Fitting a minibinder to a cell division protein from Aminobacterium

An oily patch on a protein is a mixed blessing for a designer. Burying it can drive binding, but the covering side chains have to match its shape, and any charged groups nearby must keep their water or find a partner. Our target, a cell division protein from Aminobacterium (possibly one domain of it), poses this problem with a site where aromatic and aliphatic residues lie among lysine, arginine and glutamate.

The target sequence is: MISQEKRAIVLGKQLFVDLWSLEGFEGIVCENPSDIAGTYRELLEESIAFIIVEEQWFNELPDTYRKRFEKMQRPVWIPFPSLLLGRD

The starting design, a 92-residue minibinder, is: SKEDKKKYEEIREKLKNKNISLKELVKAGDEILKLDLSLEEKVEIAKLLAERAEKYTPAGKKVEKAIKGEALEMIDFLIRALAFFFRARAAN

Structure prediction before any mutation:
Amino acid sequence: MISQEKRAIVLGKQLFVDLWSLEGFEGIVCENPSDIAGTYRELLEESIAFIIVEEQWFNELPDTYRKRFEKMQRPVWIPFPSLLLGRD
Amino acid sequence: SKEDKKKYEEIREKLKNKNISLKELVKAGDEILKLDLSLEEKVEIAKLLAERAEKYTPAGKKVEKAIKGEALEMIDFLIRALAFFFRARAAN
Repeated sequence: MISQEKRAIVLGKQLFVDLWSLEGFEGIVCENPSDIAGTYRELLEESIAFIIVEEQWFNELPDTYRKRFEKMQRPVWIPFPSLLLGRD
Repeated sequence: SKEDKKKYEEIREKLKNKNISLKELVKAGDEILKLDLSLEEKVEIAKLLAERAEKYTPAGKKVEKAIKGEALEMIDFLIRALAFFFRARAAN
């Protein structure tokens, strides 16, 4: 294990990530939850301590990924709702 | 500093009020981000902010669990995330 400063990642659709990025949070965009396999490698970095994930996007993940992420102790997955109310 | 500690105590007392308005939560978050707090003070504030956030989002409980777990080295990011959430929520 390489000792490094820990960081957090914001994960979700473009708009969600863009909003959090305006406040200085680092983000990774994945528009379609079924494409999480293509993003998964970036999420495995040991330096990532928690993931702020768009709740609606997270709930649409394939069950195997969603259940795995819900049980992970590192990173901690914290679902936050989409913050643009009325954009539905 | 002594001034920061006094402001911290004032904010902490406001956050203990479960009926605190969203407008006051936004103000508390903005003020706390300007203070130079000890780790113990940050943990306490993060817990209170997360508890107040539970009224609006399940994320509050997840943050409380993260504080108890191994996310302490990220406490500043948790506080910033909660403060931003209150601001974004209040904008609606």

The binder's fifth helix lies across the target's Phe50, Phe25 and Trp20, while its fourth helix meets the strand carrying target Ile78 and Phe80. All structures and binding effects here are computed predictions, and none has been measured. Each mutant is made from the best design so far, called the template, and compared with it. Mutations always refer to the binder.

What happens when F84A removes the ring that binder Phe84 rests against the target's Trp20 and Glu23? The mutant ranks worse. Alanine still reaches both residues, but binder Ala81 loses touch with target Phe25. A methyl group probably covers too little of the tryptophan to replace a phenyl ring.

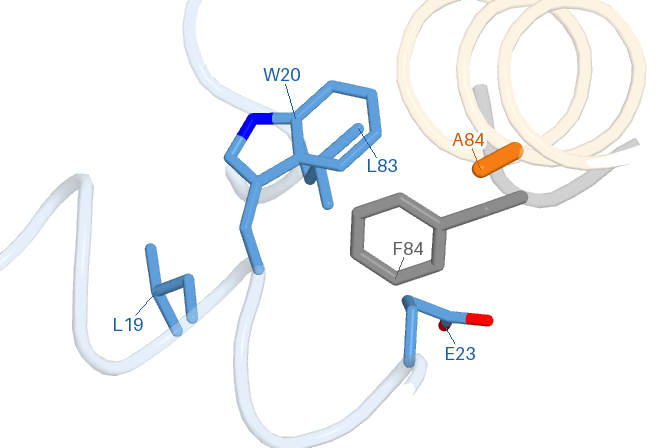
F84A near target Leu19, Trp20, Glu23 and Leu83, with the old side chain in gray, the new one in orange and target residues in blue. These views use one predicted model apiece and draw its polar contacts as dashes; a bond that most other predictions lack is treated as absent in the text.

How does the pair M74R/A81M fare? Binder Met74 lies against target Lys6, Arg7, Ala8 and Phe50, and binder Ala81 against target Trp20 and Phe25. Predicted affinity is far lower, and the complex cannot be modelled reliably. Arginine may be unwelcome beside two positive residues, or methionine may crowd the aromatic rings, but the two effects cannot be separated.

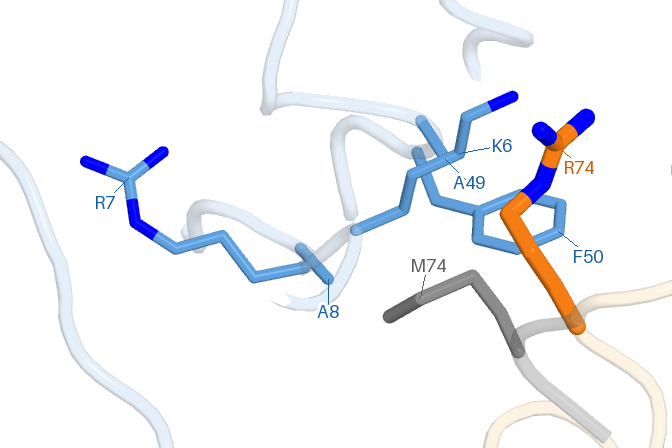
The M74R mutation with target Lys6, Arg7, Ala8, Ala49 and Phe50.

What does N92T do at the binder's C-terminus, where Asn92 only grazes target Leu83? Predicted affinity is essentially unchanged, and the template stays. The threonine settles against the target's Arg87, but a contact at a presumably mobile chain end seems to be worth little.

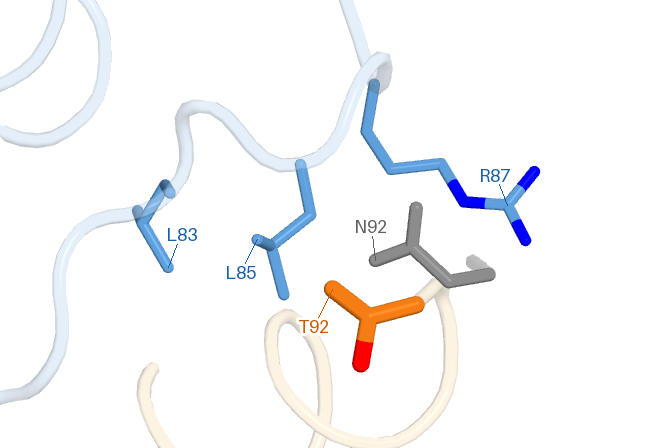
N92T with target Leu83, Leu85 and Arg87.

How does A81W, which puts the largest side chain where binder Ala81 meets target Trp20 and Phe25, affect the design? It ranks far worse, with no dependable binding geometry. The likely reason is space: alanine lets the helix approach these rings closely, and an indole would force it away. That would also fit the earlier mutant with methionine here.

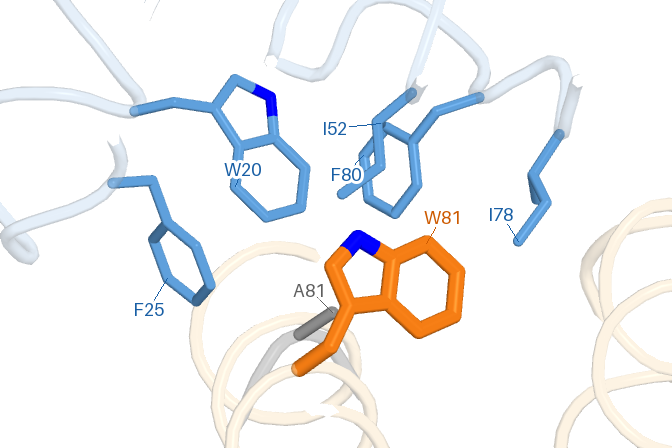
A81W among target Trp20, Phe25, Ile52, Ile78 and Phe80.

What about F84L/R87M? Binder Phe84 covers target Trp20 and Glu23, and binder Arg87 forms a salt bridge with that same glutamate. Predicted affinity decreases, and the binder's placement becomes uncertain. The mutant gives up an aromatic ring and a charge pair together, so either loss could be responsible.

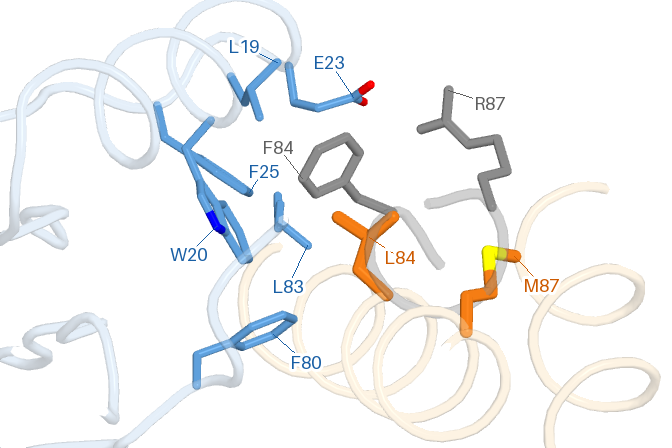
F84L/R87M with target Leu19, Trp20, Glu23, Phe25, Phe80 and Leu83.

And if F84G takes away the whole side chain with which binder Phe84 touches target Trp20 and Glu23? This mutant ranks worse than the template. Glycine makes no lasting contact, and the effects spread. Binder Lys62 trades its packing on target Ile78 for a hydrogen bond to the backbone of target Trp77, while binder Ala59 and Glu73 let go of target Phe80 and Lys6, respectively. Besides uncovering the tryptophan, glycine may loosen the helix.

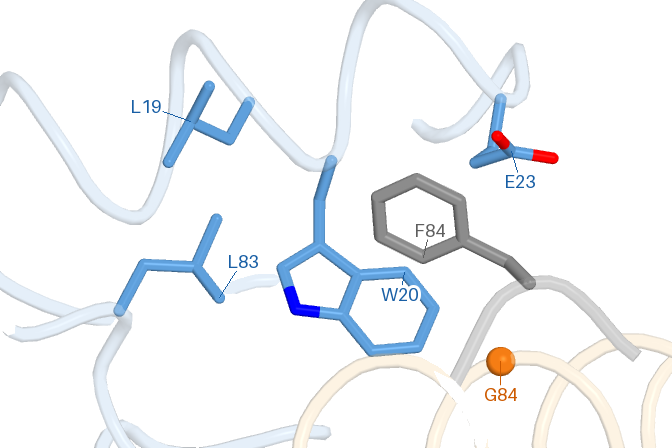
F84G beside target Leu19, Trp20, Glu23 and Leu83.

Next door, binder Phe85 lies against target Phe80, Pro81 and Leu83, so what does F85V do? Predicted affinity decreases sharply, and no convincing complex emerges. Valine is hydrophobic too, but it is probably too short to span this patch, and its branching near the backbone suits a helix poorly.

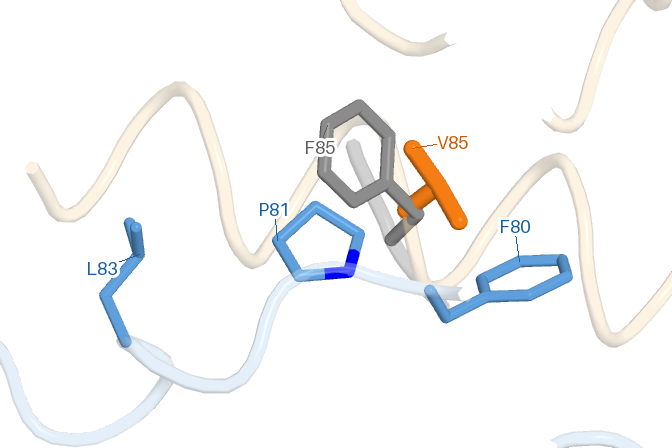
F85V with target Phe80, Pro81 and Leu83.

Does V63M, in the fourth helix where binder Val63 touches target Ile78, change the ranking? The mutant comes out about level and is not kept. Methionine holds on to Ile78 and extends to target Phe80. The extra burial may be offset by the cost of fixing a flexible chain in place.

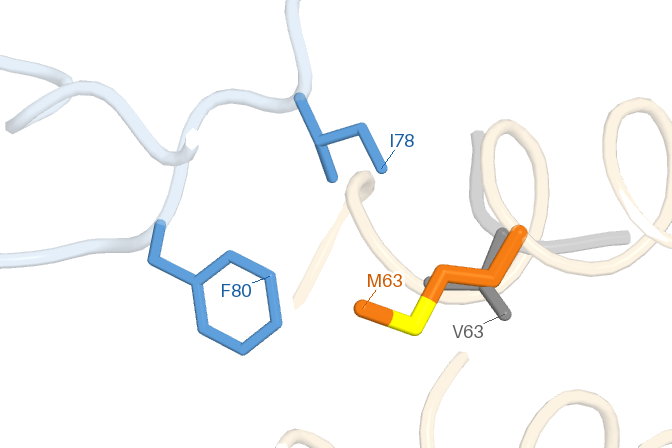
V63M next to target Ile78 and Phe80.

How does F84M compare, with a long, flexible side chain replacing the binder ring that meets target Trp20 and Glu23? Its predicted affinity is lower. Methionine touches both and adds target Leu83, although binder Lys62 slips off target Ile78. With alanine, glycine and methionine each falling short, the inference is that this spot prefers a flat aromatic face, and hydrophobic reach alone is not enough.

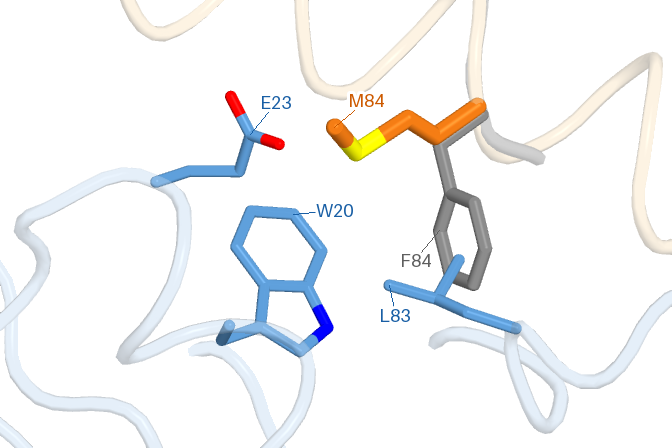
F84M with target Trp20, Glu23 and Leu83, the old binder laid onto the new pose.

What comes of A71P, in the loop before the fifth helix, where binder Ala71 has no regular contact with the target? The mutant ranks far better and becomes the template. Proline packs against target Lys6, and the neighboring binder Glu70 now forms a salt bridge with that lysine. Binder Leu82 also gains target Phe80, while binder Glu73 leaves Lys6 and Met74 leaves target Ala8. Proline restricts the backbone, so it plausibly holds the loop in a shape that presents Glu70 to its partner.

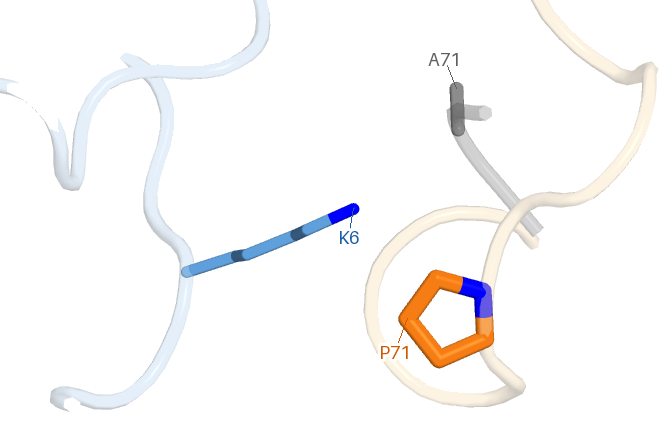
A71P and target Lys6, with the old binder laid onto the new pose.

What is the effect of E51K/E73H, which replaces two binder glutamates that have no stable target contact in this template? Predicted affinity increases, and both mutations are carried forward. Binder Lys51, in the third helix, stays clear of the target, whereas His73 packs on target Glu5 and hydrogen bonds to the backbone of target Lys6. The histidine offers the more visible explanation, but the pair also makes the binder less negative, and neither mutation is tested alone.

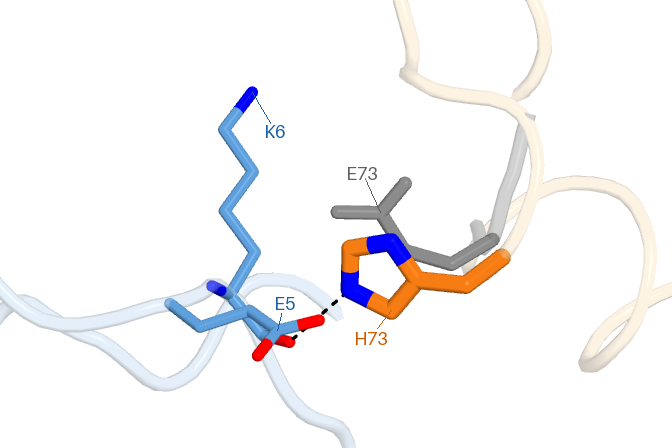
The E73H mutation beside target Glu5 and Lys6.

Where does A59F/E70Q land? Binder Ala59 touches target Phe80, and binder Glu70 pairs with target Lys6 while resting on target Phe50. The mutant ranks far worse. The new phenylalanine sits on target Pro79 instead, the glutamine only brushes target Lys6 and Ala49, and binder Lys62 loses its hydrogen bond to the backbone of target Trp77. The missing salt bridge is a likely cost, though the bulky ring could also be displacing the fourth helix.

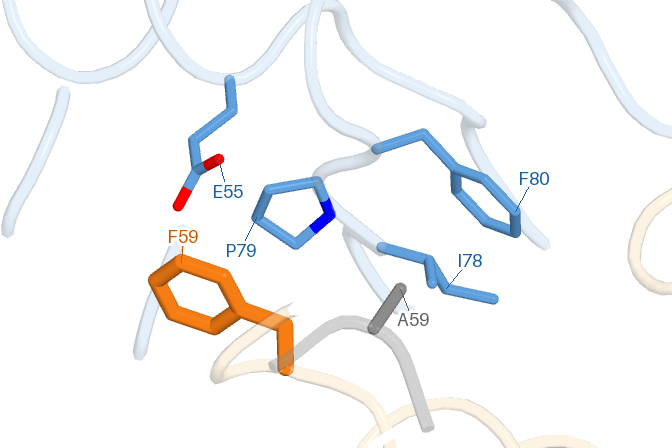
The A59F mutation with target Glu55, Ile78, Pro79 and Phe80.

How does the design respond to F77M, given that binder Phe77 now contacts target Ala8, Phe25, Phe50 and Ile52? Predicted affinity is higher, and this mutant is the new template. Methionine keeps only Ala8 and Phe25. Binder Lys65 gains target Val76, but the Lys62 backbone hydrogen bond goes, as do the contacts of binder Glu70 with target Phe50 and binder Ala81 with target Phe25. The contacts do not explain the gain, although a slimmer side chain may let the helices seat more comfortably.

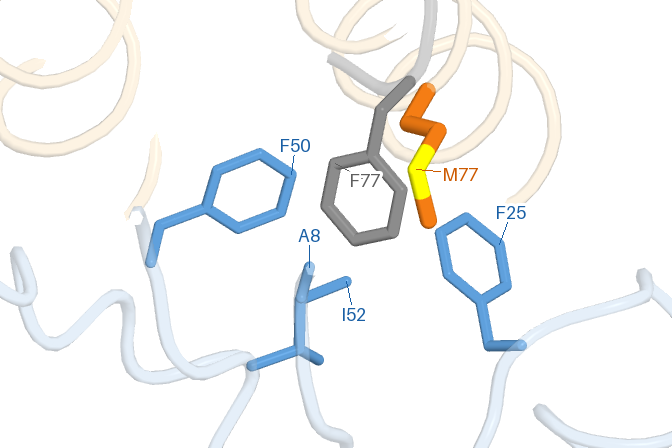
F77M among target Ala8, Phe25, Phe50 and Ile52.

What if E70W swaps the binder glutamate that pairs with target Lys6 for a large aromatic residue? Predicted affinity is much lower. Tryptophan packs on target Ala49 and Phe50, which binder Met74 and Met77 respectively pick up as well. In the fourth helix, Ala59 shifts from target Phe80 to Ile78, Lys62 loses target Ile78, and Lys65 loses target Val76. The new hydrophobic packing apparently cannot repay the lost charge pair and the disturbed helix.

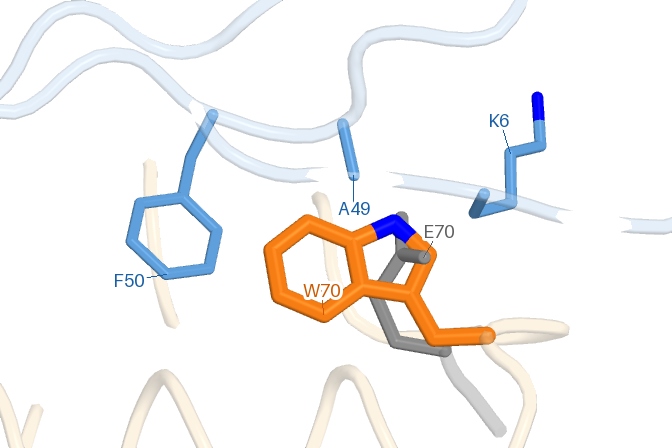
E70W with target Lys6, Ala49 and Phe50.

Does M77L matter, at the position where binder Met77 touches target Ala8 and Phe25? It ranks about the same, so methionine stays. Leucine retains only Phe25, which suggests that a medium-sized aliphatic side chain is enough and the Ala8 contact is dispensable.

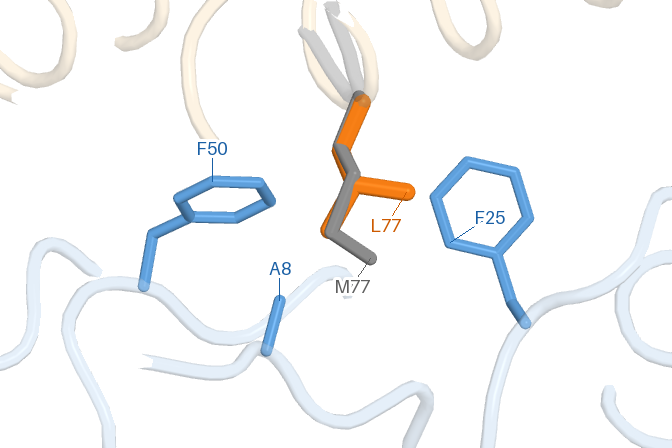
M77L near target Ala8, Phe25 and Phe50.

What does K62Y bring, where binder Lys62 runs along target Trp77, Ile78 and Pro79? Predicted affinity holds steady, and the template is retained. Tyrosine keeps Ile78 and Pro79, while binder His73 adds target Glu5 and binder Ala81 regains target Phe25. A ring and the hydrocarbon stem of lysine seem to cover this strand about equally well.

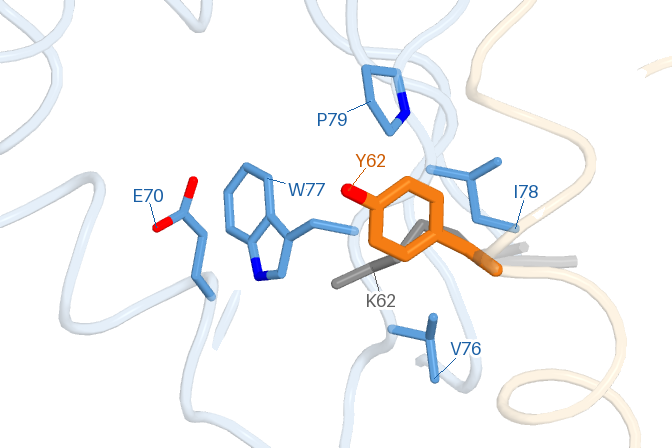
K62Y with the target's Glu70, Val76, Trp77, Ile78 and Pro79.

How does E70R/N92L turn out? Binder Glu70 makes the salt bridge to target Lys6, and binder Asn92 lightly touches target Gly86. The mutant ranks far worse. Arginine merely skims target Ala49, Gln73 and Val76, leucine packs on target Leu84, and binder Lys65 comes off Val76. The leucine cannot be ruled out, but reversing the charge beside Lys6 is the likelier cause, since every mutant lacking binder Glu70 suffers badly.

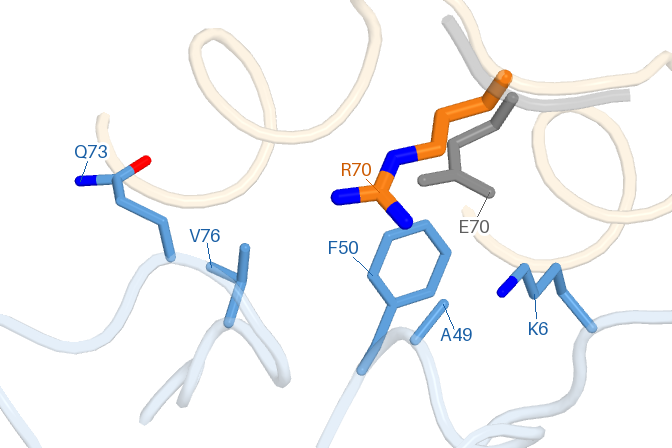
The E70R mutation with target Lys6, Ala49, Phe50, Gln73 and Val76.

The best design overall carries E51K/A71P/E73H/F77M. It ranks far better than the start, and its interface is predicted with confidence.

Its sequence is: SKEDKKKYEEIREKLKNKNISLKELVKAGDEILKLDLSLEEKVEIAKLLAKRAEKYTPAGKKVEKAIKGEPLHMIDMLIRALAFFFRARAAN

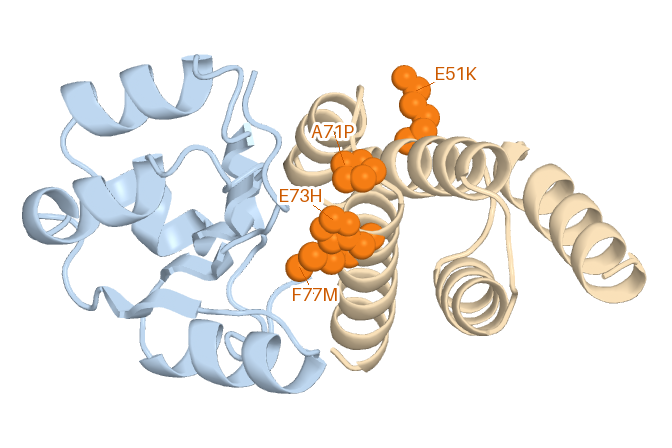
The whole final complex, with the target in pale blue, the binder in pale orange and the side chains that differ from the start as orange spheres.

So what does this target want? Along the binder's fifth helix, the predictions favor phenylalanine at 84 against target Trp20, phenylalanine at 85 against target Phe80 and Pro81, and a small residue at 81. At 77, facing target Phe25, methionine is preferred to phenylalanine, and leucine does about as well. Binder Met74 on target Phe50 and the salt bridge from binder Arg87 to target Glu23 look worth keeping, though each was only changed alongside another mutation.

Around target Lys6, the predictions favor a binder glutamate at 70 for the salt bridge, proline at 71, probably to set the loop, and histidine at 73 to meet the backbone, the last tested only together with Lys51. Binder positions 62, 63 and 92 tolerate the single substitutions tried, with no predicted gain. The things to avoid are bulk at 81, loss of the ring at 84 or 85, and giving up the negative charge at 70, even in exchange for new hydrophobic contacts.